The chemical problem at this site was how to cover exposed aromatic rings and prolines while accommodating the charged side chains beside them. The target was a rhodanese domain-containing protein from Alphaproteobacteria, and the design was a helical minibinder of 79 residues.

Target sequence: MTTDRNPQIPEVGPREAWKILSEDKGSVLVDVRTAPEWTFVGWADLSDLKKDTIRLEWKSWPGMSPNPAFVGALLNEVGEMPSRFLFICRSGARSMHAAQAVADALSARGESVPCINVAEGFEGDLDTLAHRGGLNGWKAHGLAWCQS

Starting binder: NAEAIVRAFDRMTVKNQFRYLHRMFNRIMRAMDQEAAGQLSPAQQEALRQDRKLFWRMFLRFRVARPRYRARQAGLGGQ

Backbone model:
Amino acid sequence: MTTDRNPQIPEVGPREAWKILSEDKGSVLVDVRTAPEWTFVGWADLSDLKKDTIRLEWKSWPGMSPNPAFVGALLNEVGEMPSRFLFICRSGARSMHAAQAVADALSARGESVPCINVAEGFEGDLDTLAHRGGLNGWKAHGLAWCQS
Amino acid sequence: NAEAIVRAFDRMTVKNQFRYLHRMFNRIMRAMDQEAAGQLSPAQQEALRQDRKLFWRMFLRFRVARPRYRARQAGLGGQ
Repeated sequence: MTTDRNPQIPEVGPREAWKILSEDKGSVLVDVRTAPEWTFVGWADLSDLKKDTIRLEWKSWPGMSPNPAFVGALLNEVGEMPSRFLFICRSGARSMHAAQAVADALSARGESVPCINVAEGFEGDLDTLAHRGGLNGWKAHGLAWCQS
Repeated sequence: NAEAIVRAFDRMTVKNQFRYLHRMFNRIMRAMDQEAAGQLSPAQQEALRQDRKLFWRMFLRFRVARPRYRARQAGLGGQ
């Protein structure tokens, strides 16, 4: 065993994430963005799968630093351990960090629940005009979403 | 000053508050990307921190003022 290697967080694209959420009743989706993003951009709508997207901020306004209470809050939110966690953010970076934090904490507890990052995120990468949502990401794949 | 901006914001319609906040949000997110890329001076970094605080103050007031409801976009062809 080496102490210089972290467990790898697997990634799936948005279409594969939808398939997992559809076929695995115990799977959950965690959106780690912020309330302004949910307001102005929207979030994944899983109501047709009889699920709610868990919305829990990895970084919060106004400071935009990682939330040290994130893991505890997520575990309290789910109650019973899901079969798998999927994590989504704007374009994949924040959700990878959140997934790693949860995986590390679960490993420390002796739990082996998979933590998966949703590559491309909700909005995806910037295009050549500096716009998101047109190249890749949850929205660009035509997956269900809503906003308030 | 910040107090004047907040007072002007409070007098806007909900529609105009949304548009104002959305524009400010986009500007701040772009500035944070620039900061992460090392493109902001210390003075610009401080101005960005103040903009985040001002934005958040107005965003919280906006959330309290408007009714909550959901709009949906149906997805995945077969929905």

Every structure and outcome here was computed, and none was measured in an experiment. Each step made one mutation in the incumbent, meaning the best binder up to that point.

The first step was K53L, in helix 3, where the lysine only grazed target P62. Introducing it left the predicted affinity about unchanged, so the starting design remained the incumbent. Leucine rested more fully against the proline, but that extra nonpolar contact apparently counted for little.

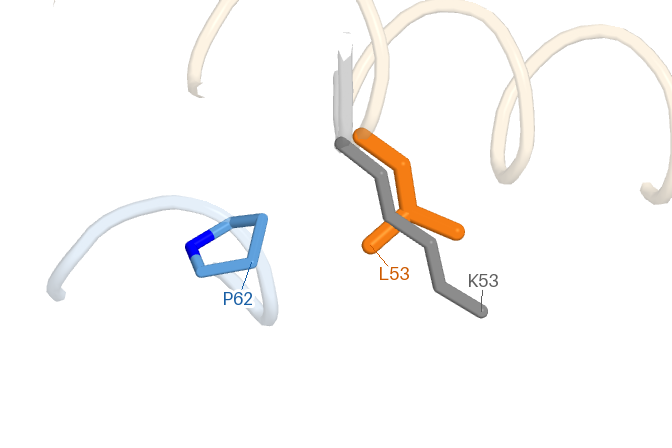
K53L beside target P62, with the old side chain in gray, the new one in orange and the target in blue. These views use one predicted model apiece and draw its polar contacts as dashes; the discussion ignores those that don't recur across predictions.

F25Y added a hydroxyl to a helix 2 ring that lay against target P36, E37, F40 and W61. This variant was predicted to bind less tightly than the incumbent and was dropped. Tyrosine formed a hydrogen bond to target E37 but lost contact with F40. The bond probably did not repay the lost aromatic packing and the cost of stripping water from polar groups.

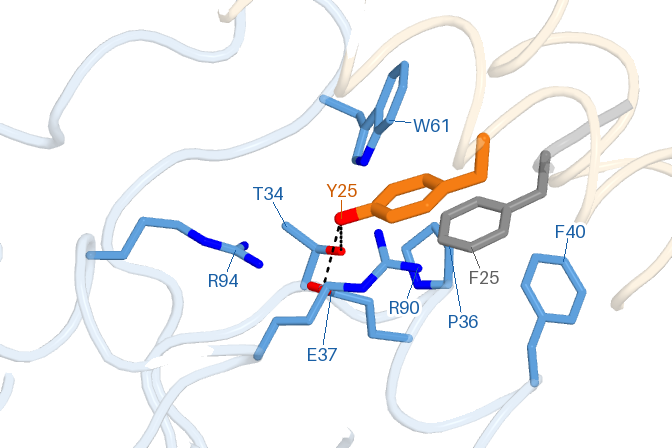
F25Y among target residues including P36, E37, F40 and W61.

I28F replaced a helix 2 isoleucine that touched target W61. The modelled complex was about as stable as before, and the mutation was not kept. Phenylalanine also met W61, while binder F25 exchanged its contact with that tryptophan for one with target V41, suggesting that the packing was merely redistributed.

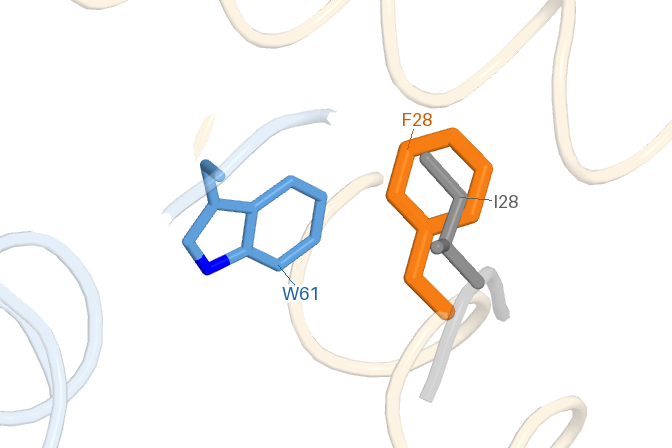
I28F next to target W61.

M32P put proline into helix 2, where methionine contacted target W61 and M64. The result was essentially unaltered predicted binding, and the incumbent stayed. Proline made no lasting contact, the binder shifted, and binder R52 lost its hydrogen bond to the backbone of target P62. Proline also tends to disrupt helices, and the contacts did not explain this tolerance.

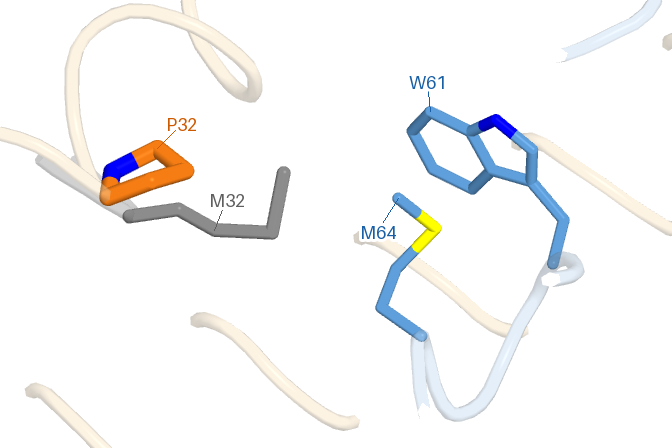
M32P with target W61 and M64.

D33E lengthened a helix 2 side chain that formed a salt bridge with target R90. Computed affinity hardly moved, so aspartate was retained. Glutamate had no stable partner on the target, which suggested that the bridge had contributed little.

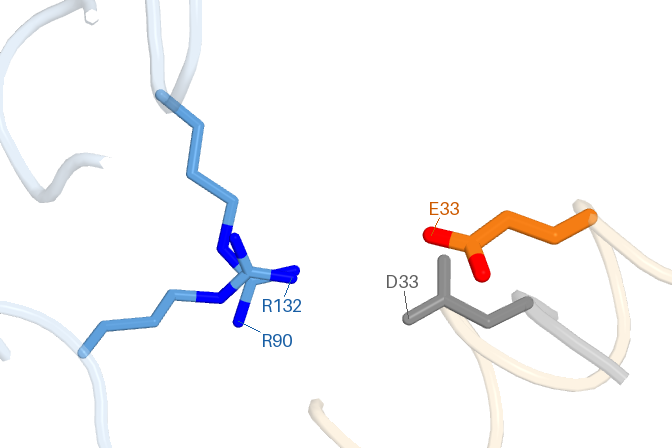
D33E near target R90 and R132.

F59M removed a helix 3 ring that covered target A35, P36, T39 and F40. The variant was predicted to bind about as tightly as the incumbent and did not replace it. Methionine kept all those neighbors except A35, so a flexible hydrophobic chain seemed an adequate substitute.

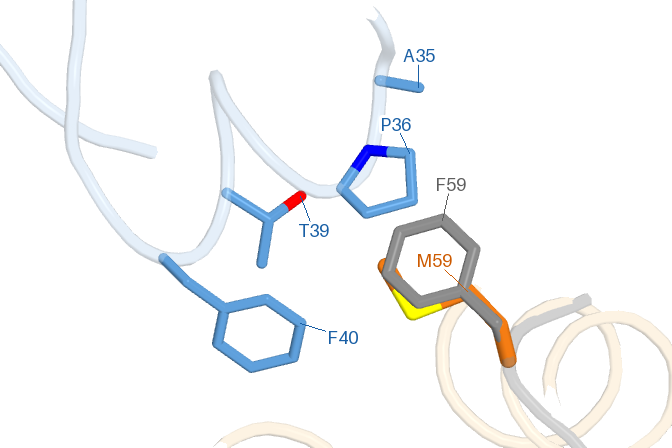
F59M against target A35, P36, T39 and F40.

H22F changed a helix 2 histidine that leaned on target F40. Predicted stability stayed level, and histidine remained. Phenylalanine reached target V41 as well as F40, but the wider contact brought no evident benefit.

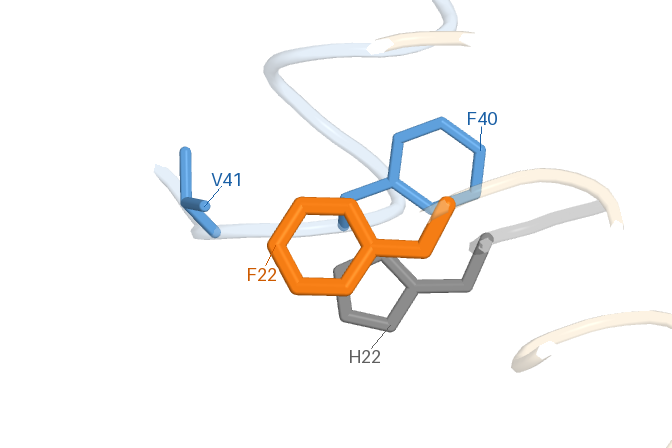
H22F beside target F40 and V41.

L21Y altered the adjacent helix 2 residue, which also touched target F40. It produced much weaker predicted binding and was discarded. Tyrosine still met F40, but the binder moved and its Q73 came against target S148. A plausible reading was that the longer, more polar side chain could not fit the leucine's space without displacing the interface.

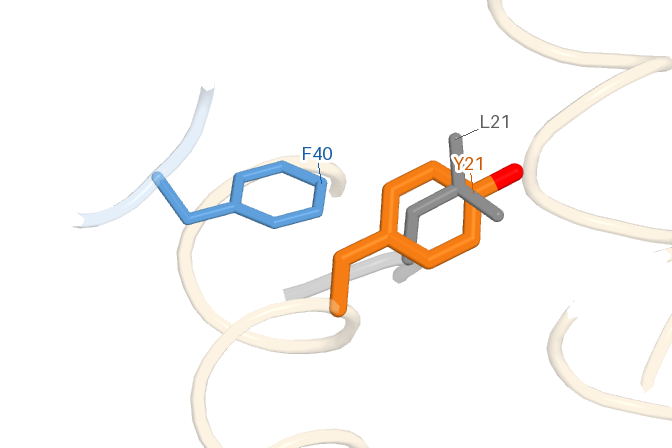
L21Y next to target F40.

D33Q removed the charge from the helix 2 aspartate paired with target R90. This left the expected affinity about where it was, and the incumbent stood. Like glutamate, glutamine made no persistent contact. Exposed salt bridges compete with water, which may explain why this one was dispensable in both variants.

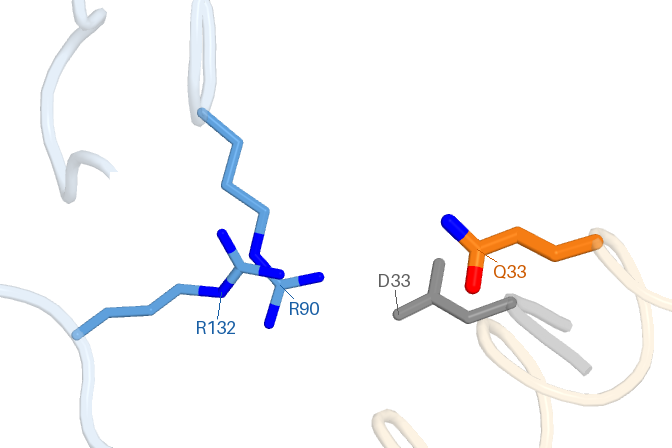
D33Q near target R90 and R132.

H22L returned to the helix 2 histidine lying against target F40. In the prediction, this variant bound about as tightly as the incumbent, and it was not adopted. Leucine preserved the F40 contact, so the position did not appear to need a ring.

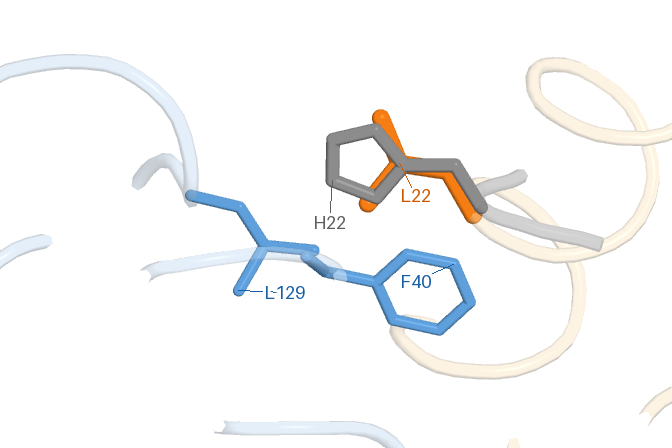
H22L with target F40 and L129.

F18L trimmed another helix 2 neighbor of target F40. With this mutation the computed complex was about as stable as before, and phenylalanine stayed. Leucine still reached F40, implying that ordinary hydrophobic contact sufficed there.

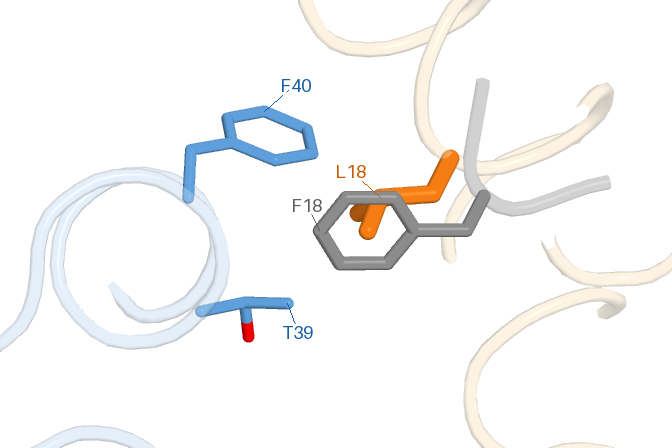
F18L beside target T39 and F40.

R70F replaced a helix 4 arginine that had no consistent contact with the target. It produced tighter predicted binding, and this variant became the incumbent. The binder settled into a different position, with the new ring just brushing target T39. So light a touch hardly explained the gain, which may have come from the repositioning.

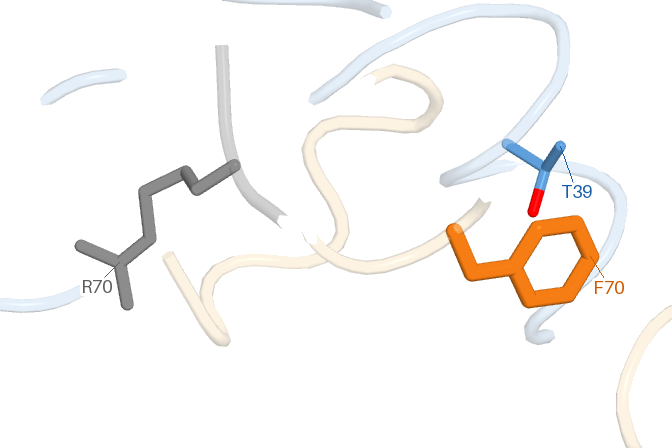
R70F near target T39, with the old binder superimposed on the new pose.

A74V, made with R70F in place, enlarged a helix 4 alanine that did not engage the target. Predicted affinity was essentially unchanged, and the mutation was left behind. Valine found no lasting partner either, which probably accounted for the result.

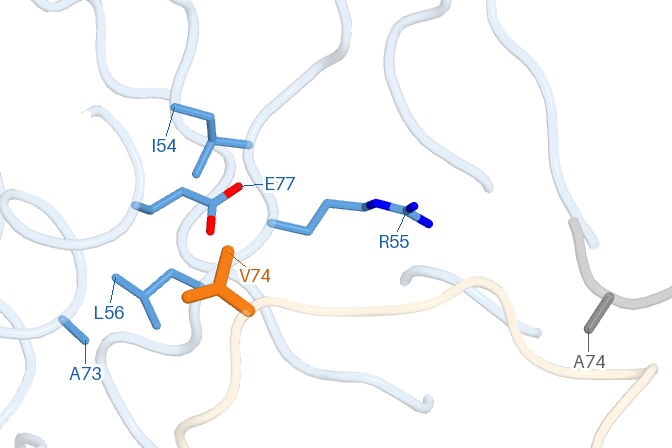
A74V with target residues including R55, L56 and E77, the old binder overlaid on the new pose.

G75V added a side chain to a binder loop glycine in faint contact with target R55. The variant was expected to bind about as tightly as the incumbent, so glycine remained. Valine made no regular contact, and the original touch had probably been worth little.

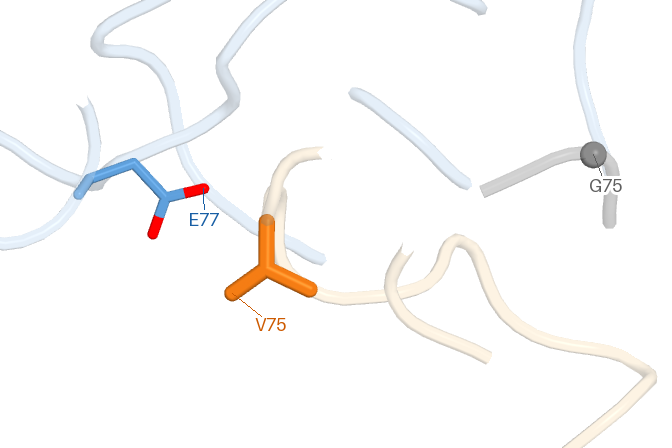
G75V near target E77, with the old binder aligned to the new pose.

R52Y replaced a helix 3 arginine that lay along target W61 and P62 and donated a hydrogen bond to the P62 backbone. The modelled complex became far less stable, and arginine was kept. Tyrosine touched target W61, P62 and M64 but lacked the hydrogen bond. Since M32P had lost that bond without penalty in the earlier incumbent, arginine's charge or flexibility, or a poor fit of the ring, probably mattered too.

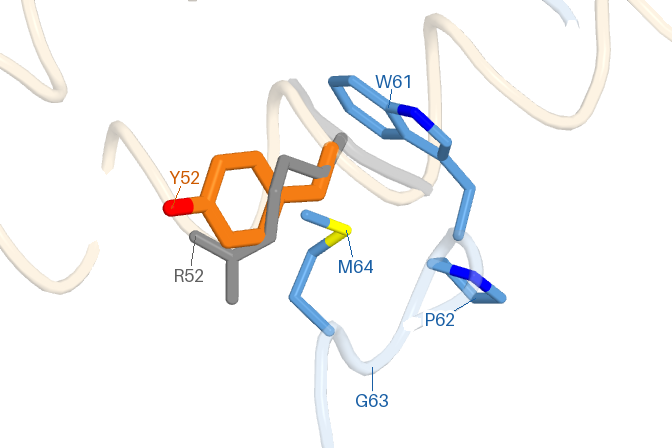
R52Y against target W61, P62, G63 and M64.

F55L shrank a helix 3 residue that contacted target P36, F40 and W61. The result was tighter predicted binding, and F55L joined R70F in the incumbent. Leucine retained only the W61 contact, but binder M29 now reached that tryptophan too. Binder R52 also gained a backbone hydrogen bond with target W61 and a contact with target M64. The smaller side chain likely let its neighbors close around this target loop.

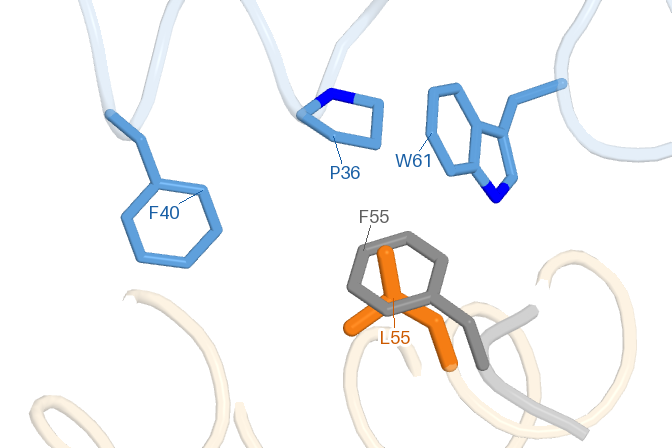
F55L among target P36, F40 and W61.

F18Y added a hydroxyl to a helix 2 ring resting on target F40. Introducing it made no real difference to predicted affinity, and it was not carried forward. Tyrosine maintained the contact, as leucine had, consistent with a permissive position.

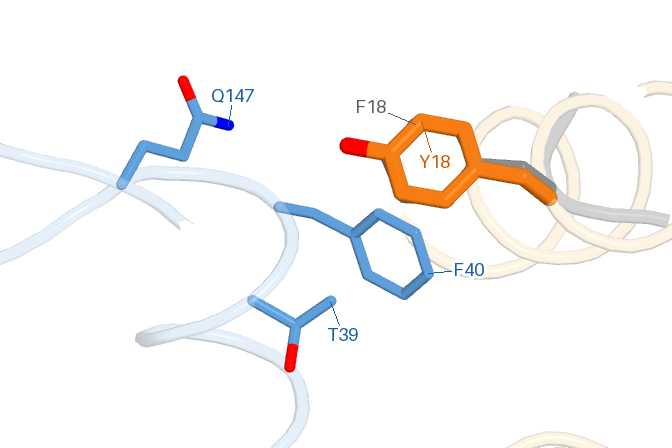
F18Y with target T39, F40 and Q147.

A43Q changed a helix 3 alanine with no regular partner on the target. The variant was computed to bind about as tightly as the incumbent, which stayed in place. The binder shifted, but glutamine also failed to engage the target, presumably because the position lay outside the interface.

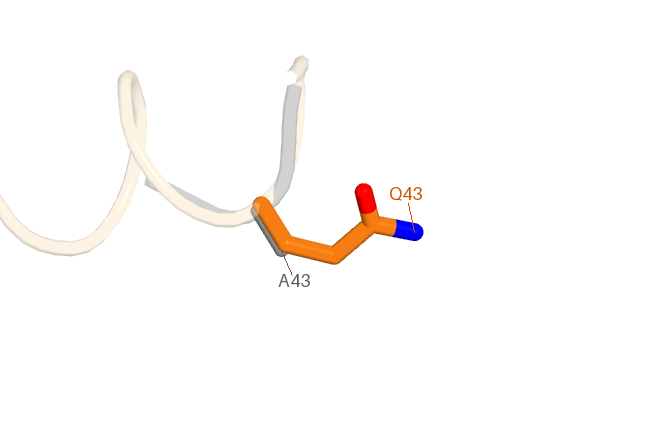
A43Q, with no target residue near enough to be drawn.

The best design overall carried R70F and F55L. It had a confidently modelled interface and was predicted to bind far better than the start.

Final binder: NAEAIVRAFDRMTVKNQFRYLHRMFNRIMRAMDQEAAGQLSPAQQEALRQDRKLLWRMFLRFRVARPRYFARQAGLGGQ

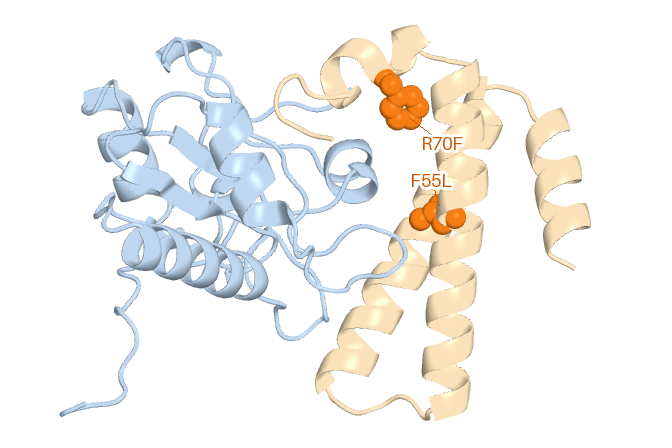
The final complex, with the target in pale blue, the binder in pale orange and the side chains changed by F55L and R70F as orange spheres.

The predictions favored a binder that covered target F40, P36 and W61 with well-fitted, mostly nonpolar side chains. Binder F18, L21, H22, F25 and F59 surrounded target F40, while binder F25, I28, M29, M32, R52, L55 and W56 gathered around target W61. Helix 4 extended the interface, with binder F70 on target T39, binder R72 and Q73 against target W43 and hydrogen bonded to target R55, and R72 paired with target D45. Binder M29, W56, R72 and Q73 were never mutated, so their individual worth remained unknown.

Among the binder side chains compared, the predictions preferred leucine at 21, phenylalanine at 25, arginine at 52, the smaller leucine at 55 and phenylalanine at 70. Positions 18, 22, 28, 53 and 59 accepted hydrophobic replacements, and the salt bridge from 33 appeared optional in the starting design. The choices to avoid were tyrosine at 21 or 52 and, less severely, at 25. Fit seemed to matter more on this surface than added bulk or an extra hydrogen bond.